Designing an antibody Fv against ribosomal protein uL29

The target is large ribosomal subunit protein uL29 from Alkaliphilus metalliredigens.

Target sequence: MKTNELRDMTDVELNQKLSDLKSELFNLRFQLATGQLENPLRIRNVRKDIARLKTILRENELKQVRA

Starting heavy and light chains, each numbered sequentially: VH: QVQLVQSGAEVKKPGASVKVSCKASGYTLTYYPINWVRQAPGQGLEWMGWIFPGNGATDYAQKVQGRVTMTADTSTSTAYMDLRSLRSDDTAVYYCARMVGDEDLRGMDVWGQGTTVTVSS VL: DIVMTQTPLSLSVTPGQPASISCKSSQSLYVSELGNQFYWYLQKPGQPPQLLIYEASNRASGVPDRFSGSGSGTDFTLKISRVEAEDVGIYYCMQDLGLPYTFGQGTKVEIK

The predicted pose of the binder on its target:
Amino acid sequence: MKTNELRDMTDVELNQKLSDLKSELFNLRFQLATGQLENPLRIRNVRKDIARLKTILRENELKQVRA
Amino acid sequence: QVQLVQSGAEVKKPGASVKVSCKASGYTLTYYPINWVRQAPGQGLEWMGWIFPGNGATDYAQKVQGRVTMTADTSTSTAYMDLRSLRSDDTAVYYCARMVGDEDLRGMDVWGQGTTVTVSS
Amino acid sequence: DIVMTQTPLSLSVTPGQPASISCKSSQSLYVSELGNQFYWYLQKPGQPPQLLIYEASNRASGVPDRFSGSGSGTDFTLKISRVEAEDVGIYYCMQDLGLPYTFGQGTKVEIK
Repeated sequence: MKTNELRDMTDVELNQKLSDLKSELFNLRFQLATGQLENPLRIRNVRKDIARLKTILRENELKQVRA
Repeated sequence: QVQLVQSGAEVKKPGASVKVSCKASGYTLTYYPINWVRQAPGQGLEWMGWIFPGNGATDYAQKVQGRVTMTADTSTSTAYMDLRSLRSDDTAVYYCARMVGDEDLRGMDVWGQGTTVTVSS
Repeated sequence: DIVMTQTPLSLSVTPGQPASISCKSSQSLYVSELGNQFYWYLQKPGQPPQLLIYEASNRASGVPDRFSGSGSGTDFTLKISRVEAEDVGIYYCMQDLGLPYTFGQGTKVEIK
């Protein structure tokens, strides 16, 4: 998921995506803890996407406050 | 602030059940797993199991498998641990703790205050 | 189950002196791309445990810099550079690599 794609999303779309990513992270952590996860890189990538979403939502919030 | 607030102390007889509550505030309960960890008097920490309130998925430690049920009520932001067929060696302080991994793998970053359960005849 | 073994089980430390606690796991806790699935907790008297160190070496928010974690794989160390009265309590290591999650036996730290 690229940062520029996220910047084109509305806050509603961003919050929905955030919820979806948190659910995926739980499933991956469960797979890790049960020995079923073959590629730990998936966890790292989902966490990076969550961080990017949070940053963009914070930037959008600040733009609204200044406007 | 993020908080987990647990129900009060319980005194039970062997064979009874106990249900401990863990009310979450300051975050959305469905976002993170809740772990249950107990500590017998003068002893270390023992993981009992976890629940993901987002979908109700659970996993329990073998020692308590078959006697424990972990649930969550998202409308009240409260997780529950129901331990049945109590024995004297179930006497412990029971903690709930959320498990966070969004930005870093932080483990159990917020703990409830603990609930003392005493099982005696 | 992954066994976590702490040494020593008890420490009595003169205020202002350093302290060191070791934790060894029965298998490697290192995961490629994620790091070590290893944590330190402090349980002060009458309180629940609190997170001190996550992923072996990172201090949790609000934890003083006199606490440091090190190690990788199976061997981990918590150091307190200068023990203060507020550091009294029981220190636990924990792993979350695999279920069941397991803790070390605890190391009681007290002031003499």

All structures and effects described here are predicted by a model and may not reflect real binding.

The first mutant changes light L to I at position 97 and L to F at position 99. L97 grazes target L32 and A33, while L99 packs against A33 and shares a backbone hydrogen bond with it. Built from the template, meaning the best design so far, it is predicted to be neither stronger nor weaker. F99 adds contact with target F30, and the backbone bond survives, which may explain the tolerance.

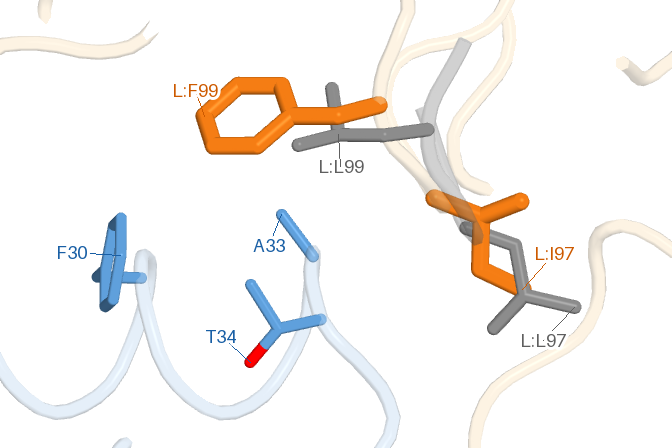
Light L97I and L99F near target F30, A33 and T34, with old side chains gray, new ones orange and target residues blue. Here and below, any dashes link polar atoms that lie close in one sampled model; the text follows the consensus of the predictions, so the two can differ.

Heavy Y to T at position 32 replaces a hydrogen-bond partner of target K22. For predicted binding, this substitution is detrimental. The mutant cannot be placed reliably, but threonine is probably too short to reach the lysine.

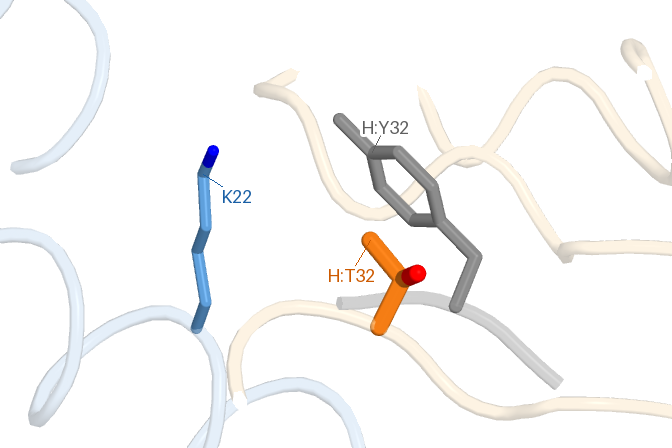
Heavy Y32T beside target K22.

Light L to Y at position 34 alters a residue resting on target P40 and I43. It leaves the modelled hold about as it was, and the template stays. The antibody shifts, setting Y34 against target R29, L32 and I43, and heavy chain gains and losses seem to cancel.

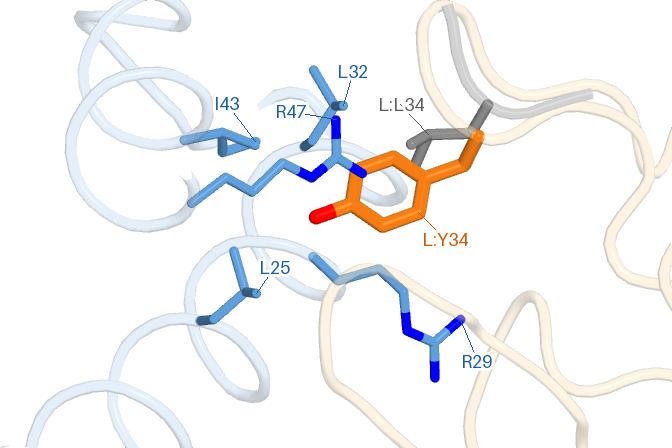
Light L34Y near target R29, L32 and I43, with the template overlaid on the new pose.

The next mutant pairs heavy F to V at position 52 with light L to D at position 99. The old residues touch target F26 and A33, respectively. It is predicted to bind less strongly than the template. Its geometry is uncertain, though both substitutions plausibly cost nonpolar packing.

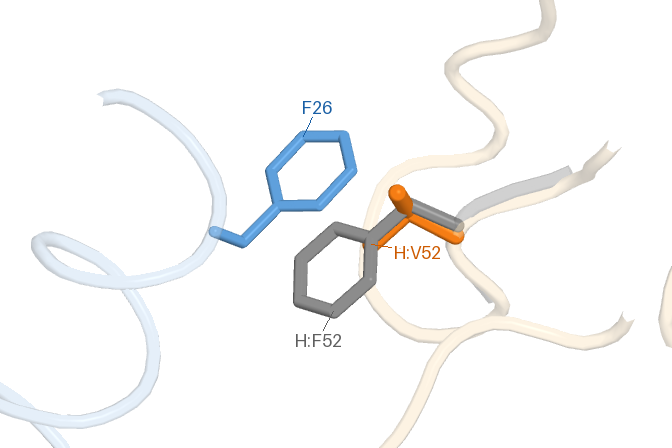
Heavy F52V near target F26, overlaid on the template's pose.

Now take heavy A to K at position 57 with light Q to F at position 37. A57 touches target F26, while Q37 has no steady partner. Should the antibody carry both, its affinity is expected to rise, so this becomes the template. K57 spans target F26 and F30, and F37 lies against target R29 and L32. Added packing at either site could be responsible.

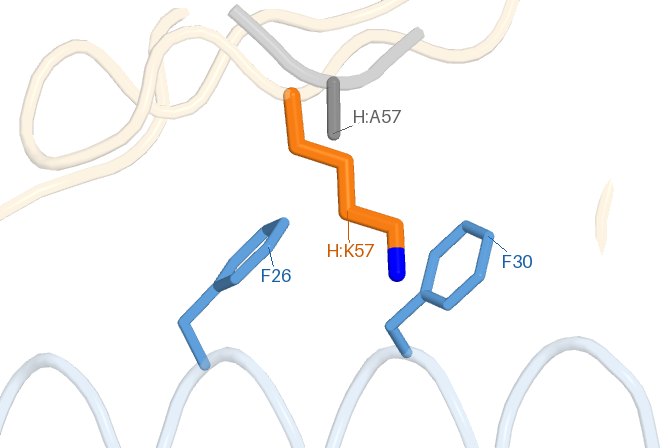
Heavy A57K beside target F26 and F30.

Heavy K to R at position 57 and light F to Q at position 37 alter those same contacts. With them, the predicted hold loosens. R57 keeps only target F30, and Q37 merely brushes target R29. Lost packing is the likely cause, though the two effects cannot be separated.

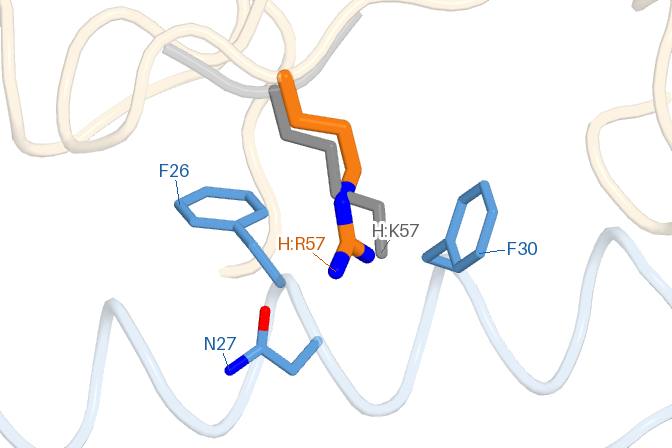
Heavy K57R beside target F26, N27 and F30.

Heavy L to I at position 105 comes with light L to P at position 99. L105 contacts target L25, F26 and R29, and L99 contacts target F30 and A33. Built from the template, this mutant is the weaker predicted binder. I105 moves to target R47, and P99 keeps only F30. Proline lacks an amide hydrogen, which may explain the lost backbone bond to A33.

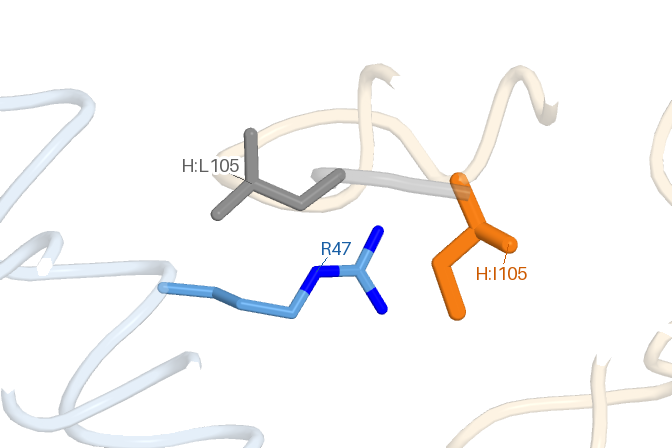
Heavy L105I near target R47, with the template overlaid on the new pose.

Consider heavy D to S at position 102 with R to E at position 106. D102 forms salt bridges with target K22 and K54, while R106 skims target R29. For computed binding, the pair is detrimental. E106 pairs with target R47, but heavy D104 loses that partner and S102 bridges neither lysine, suggesting a net loss of charge pairing.

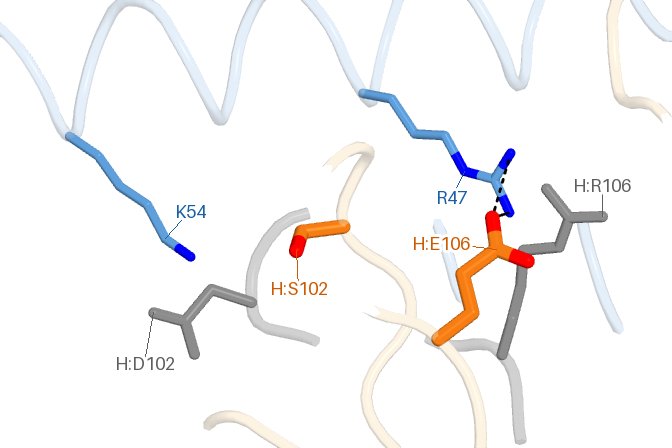
Heavy D102S and R106E near target R47 and K54, with the template overlaid on the new pose.

Heavy D to F at position 102 and L to E at position 105 replace the lysine-binding acid and the leucine on target L25 and F26. They leave the predicted hold much as it was, and are not kept. F102 now covers target L25, F26 and R29, E105 bridges target R29 and R47, and heavy E103 takes over both lysines. The loop appears to compensate by exchanging roles.

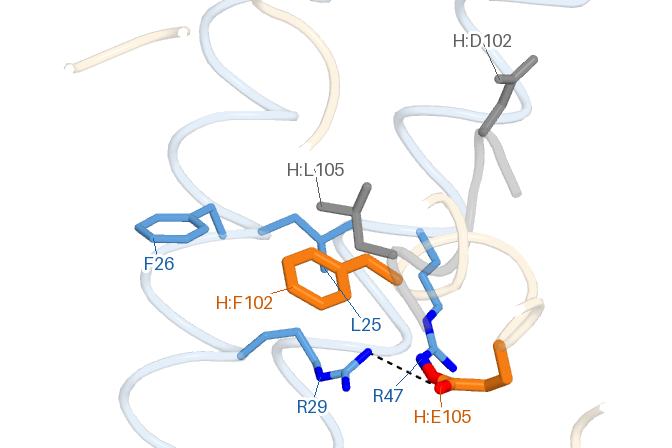
Heavy D102F and L105E near target L25, F26, R29 and R47, with the template overlaid on the new pose.

Another mutant changes light L to F at position 34 and L to H at position 97. L34 sits on target P40, I43 and R44, and L97 on target L32. It is expected to bind far less strongly than the template. No dependable structure emerges; the rings may fit poorly where leucines sat.

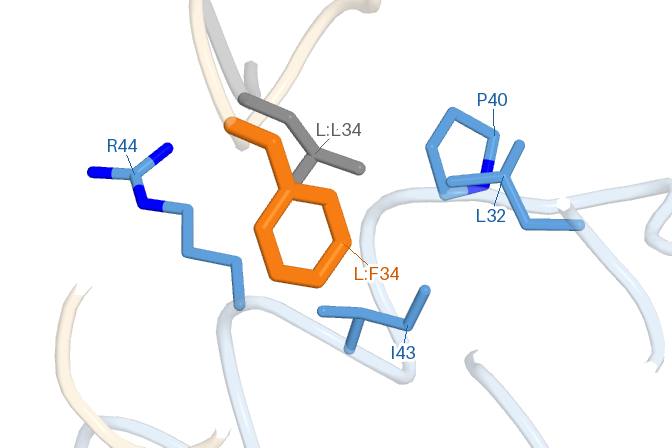
Light L34F near target L32, P40, I43 and R44, overlaid on the template's pose.

Heavy D to Q at position 102 accompanies light D to L at position 96. D102 pairs with target K22 and K54, and D96 with target R29. Should the antibody carry both, its predicted affinity falls sharply. The new contacts are unresolved, but removing two acids facing a basic surface is a plausible cause.

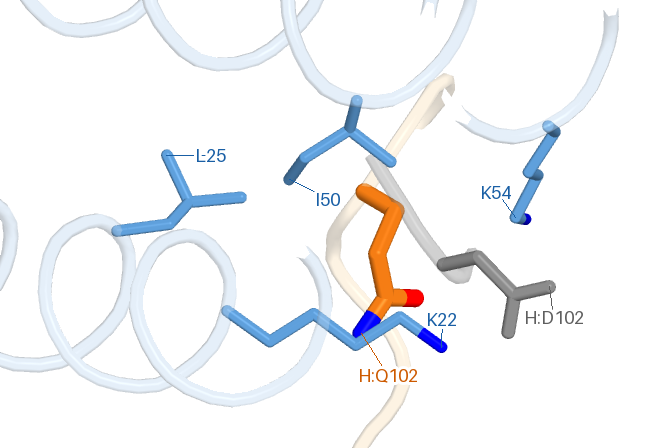
Heavy D102Q near target K22, L25, I50 and K54.

Next come heavy L to V at position 105 and light D to I at position 96. Both old residues bond to target R29, and L105 also covers target L25 and F26. With these substitutions, the modelled hold loosens greatly. The complex is too uncertain to read, though R29 presumably loses an acid with nothing to replace it.

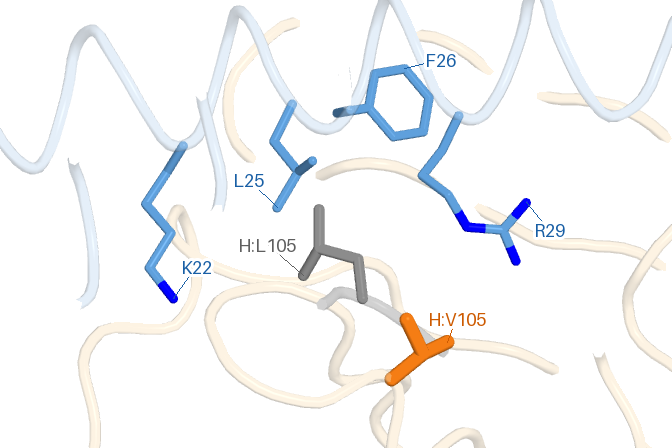
Heavy L105V near target K22, L25, F26 and R29, overlaid on the template's pose.

Heavy K to I at position 57 changes only the residue lying across target F26 and F30. This mutant is the stronger predicted binder and becomes the template. I57 touches F26, and heavy Y32 regains its bond to target K22, while other contacts lapse. The contacts alone do not explain the gain, but an uncharged, nonpolar side chain may suit the aromatic patch better.

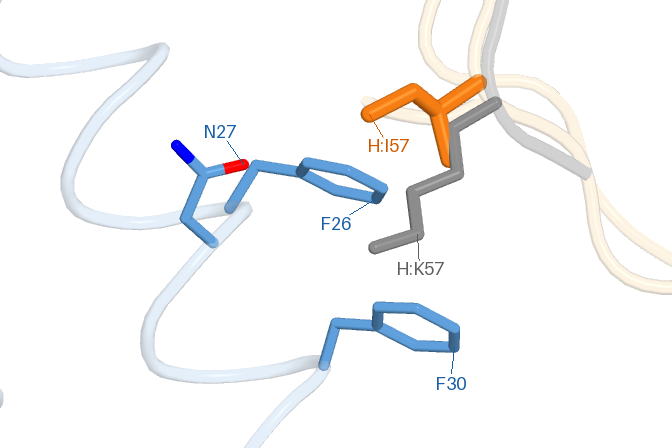
Heavy K57I beside target F26, N27 and F30.

Heavy L to D at position 105 is combined with light D to F at position 96. In this template L105 leans on target R47, and D96 still pairs with target R29. For predicted binding, the combination is about neutral and is not kept. F96 retains the backbone bond to R29, while D105 bridges both arginines, probably standing in for the removed acid.

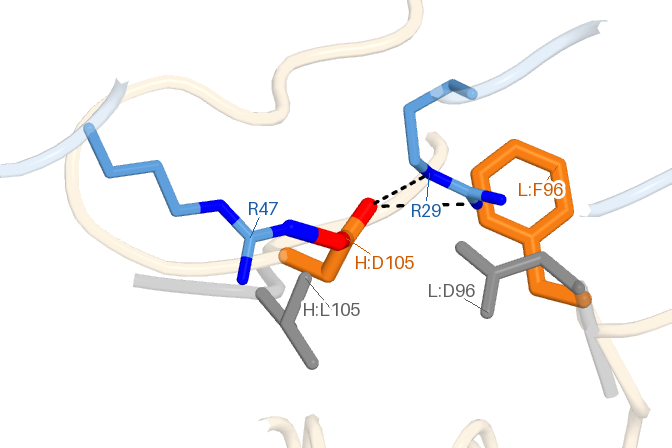
Heavy L105D and light D96F near target R29 and R47.

Heavy Y to A at position 32 and light F to L at position 37 replace two rings, the first on target K22 and the second on target R29 and L32. They leave the computed hold far looser. No trustworthy placement results, but the smaller side chains may leave gaps at either site.

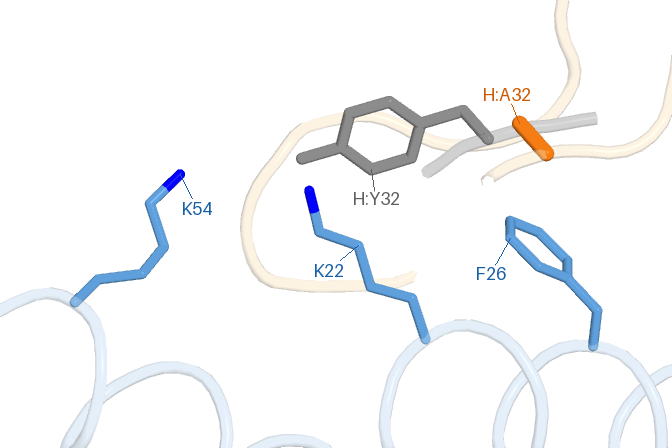
Heavy Y32A near target K22, F26 and K54.

Take heavy G to D at position 101 with light G to R at position 98. G101 scarcely reaches target L25, R29 and R47, and G98 just brushes target A33. The mutant is predicted to bind more strongly and becomes the template. D101 packs against L25 and bridges both arginines, while R98 hydrogen-bonds to the backbone of target L32. Either side chain may help by reaching partners that glycine cannot.

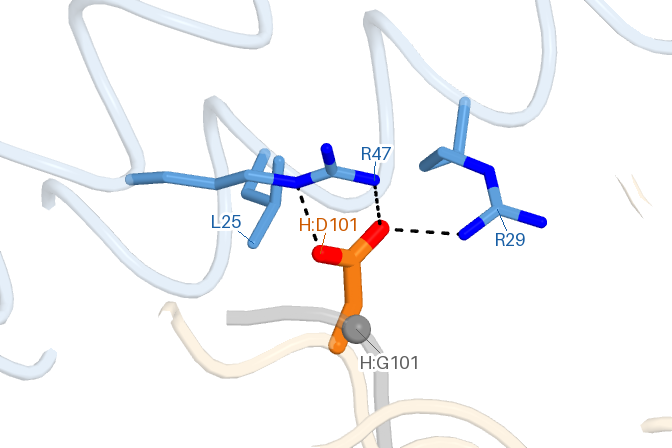
Heavy G101D near target L25, R29 and R47.

Heavy W to I at position 50 is paired with D to W at position 102. W50 covers target F26 and F30, and D102 bridges target K22 and K54. Should the antibody carry both, its affinity is expected to fall steeply. I50 makes no lasting contact, and W102 lies against the lysines without balancing their charge. Both losses may contribute, as may heavy D101 letting go of target R47.

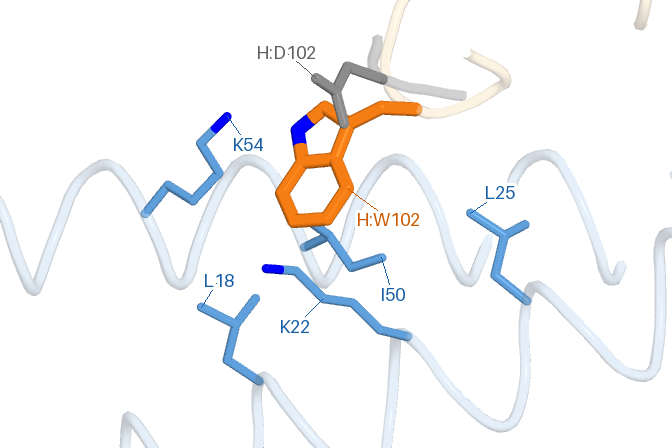
Heavy D102W near target L18, K22, L25, I50 and K54.

The best design overall differs from the start by heavy I57 and D101 and light F37 and R98. Its predicted binding is far better, and its interface is modelled with confidence.

Final sequences: VH: QVQLVQSGAEVKKPGASVKVSCKASGYTLTYYPINWVRQAPGQGLEWMGWIFPGNGITDYAQKVQGRVTMTADTSTSTAYMDLRSLRSDDTAVYYCARMVDDEDLRGMDVWGQGTTVTVSS VL: DIVMTQTPLSLSVTPGQPASISCKSSQSLYVSELGNFFYWYLQKPGQPPQLLIYEASNRASGVPDRFSGSGSGTDFTLKISRVEAEDVGIYYCMQDLRLPYTFGQGTKVEIK

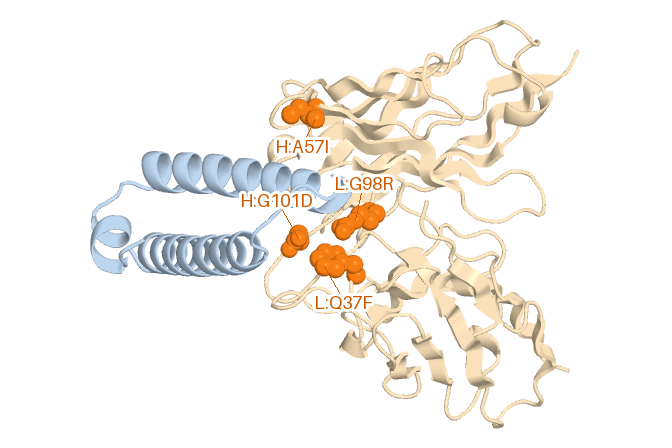
The final complex, with the target pale blue, the antibody pale orange and side chains that differ from the start as orange spheres.

The predictions favor nonpolar cover for target F26 and F30, supplied by aromatic heavy W50 and F52 and by isoleucine rather than lysine at heavy 57. They also favor tyrosine at heavy 32 beside target K22. Light L34, F37, L97 and L99 provide nonpolar packing around target L32, A33, P40 and I43, while light R98 and L99 bond to the target backbone. Light F37, light R98 and heavy D101 each arrive with another substitution, so their individual worth is uncertain.

The predictions also favor acids facing the basic residues: heavy D102 at target K22 and K54, heavy D101 at target R29 and R47, and light D96 at R29. An acid seems replaceable when another takes over its partners. The changes to avoid are those that leave these charges unpaired, shrink the interface aromatics, break the backbone bond to target A33, or put rings at light 34 and 97 together.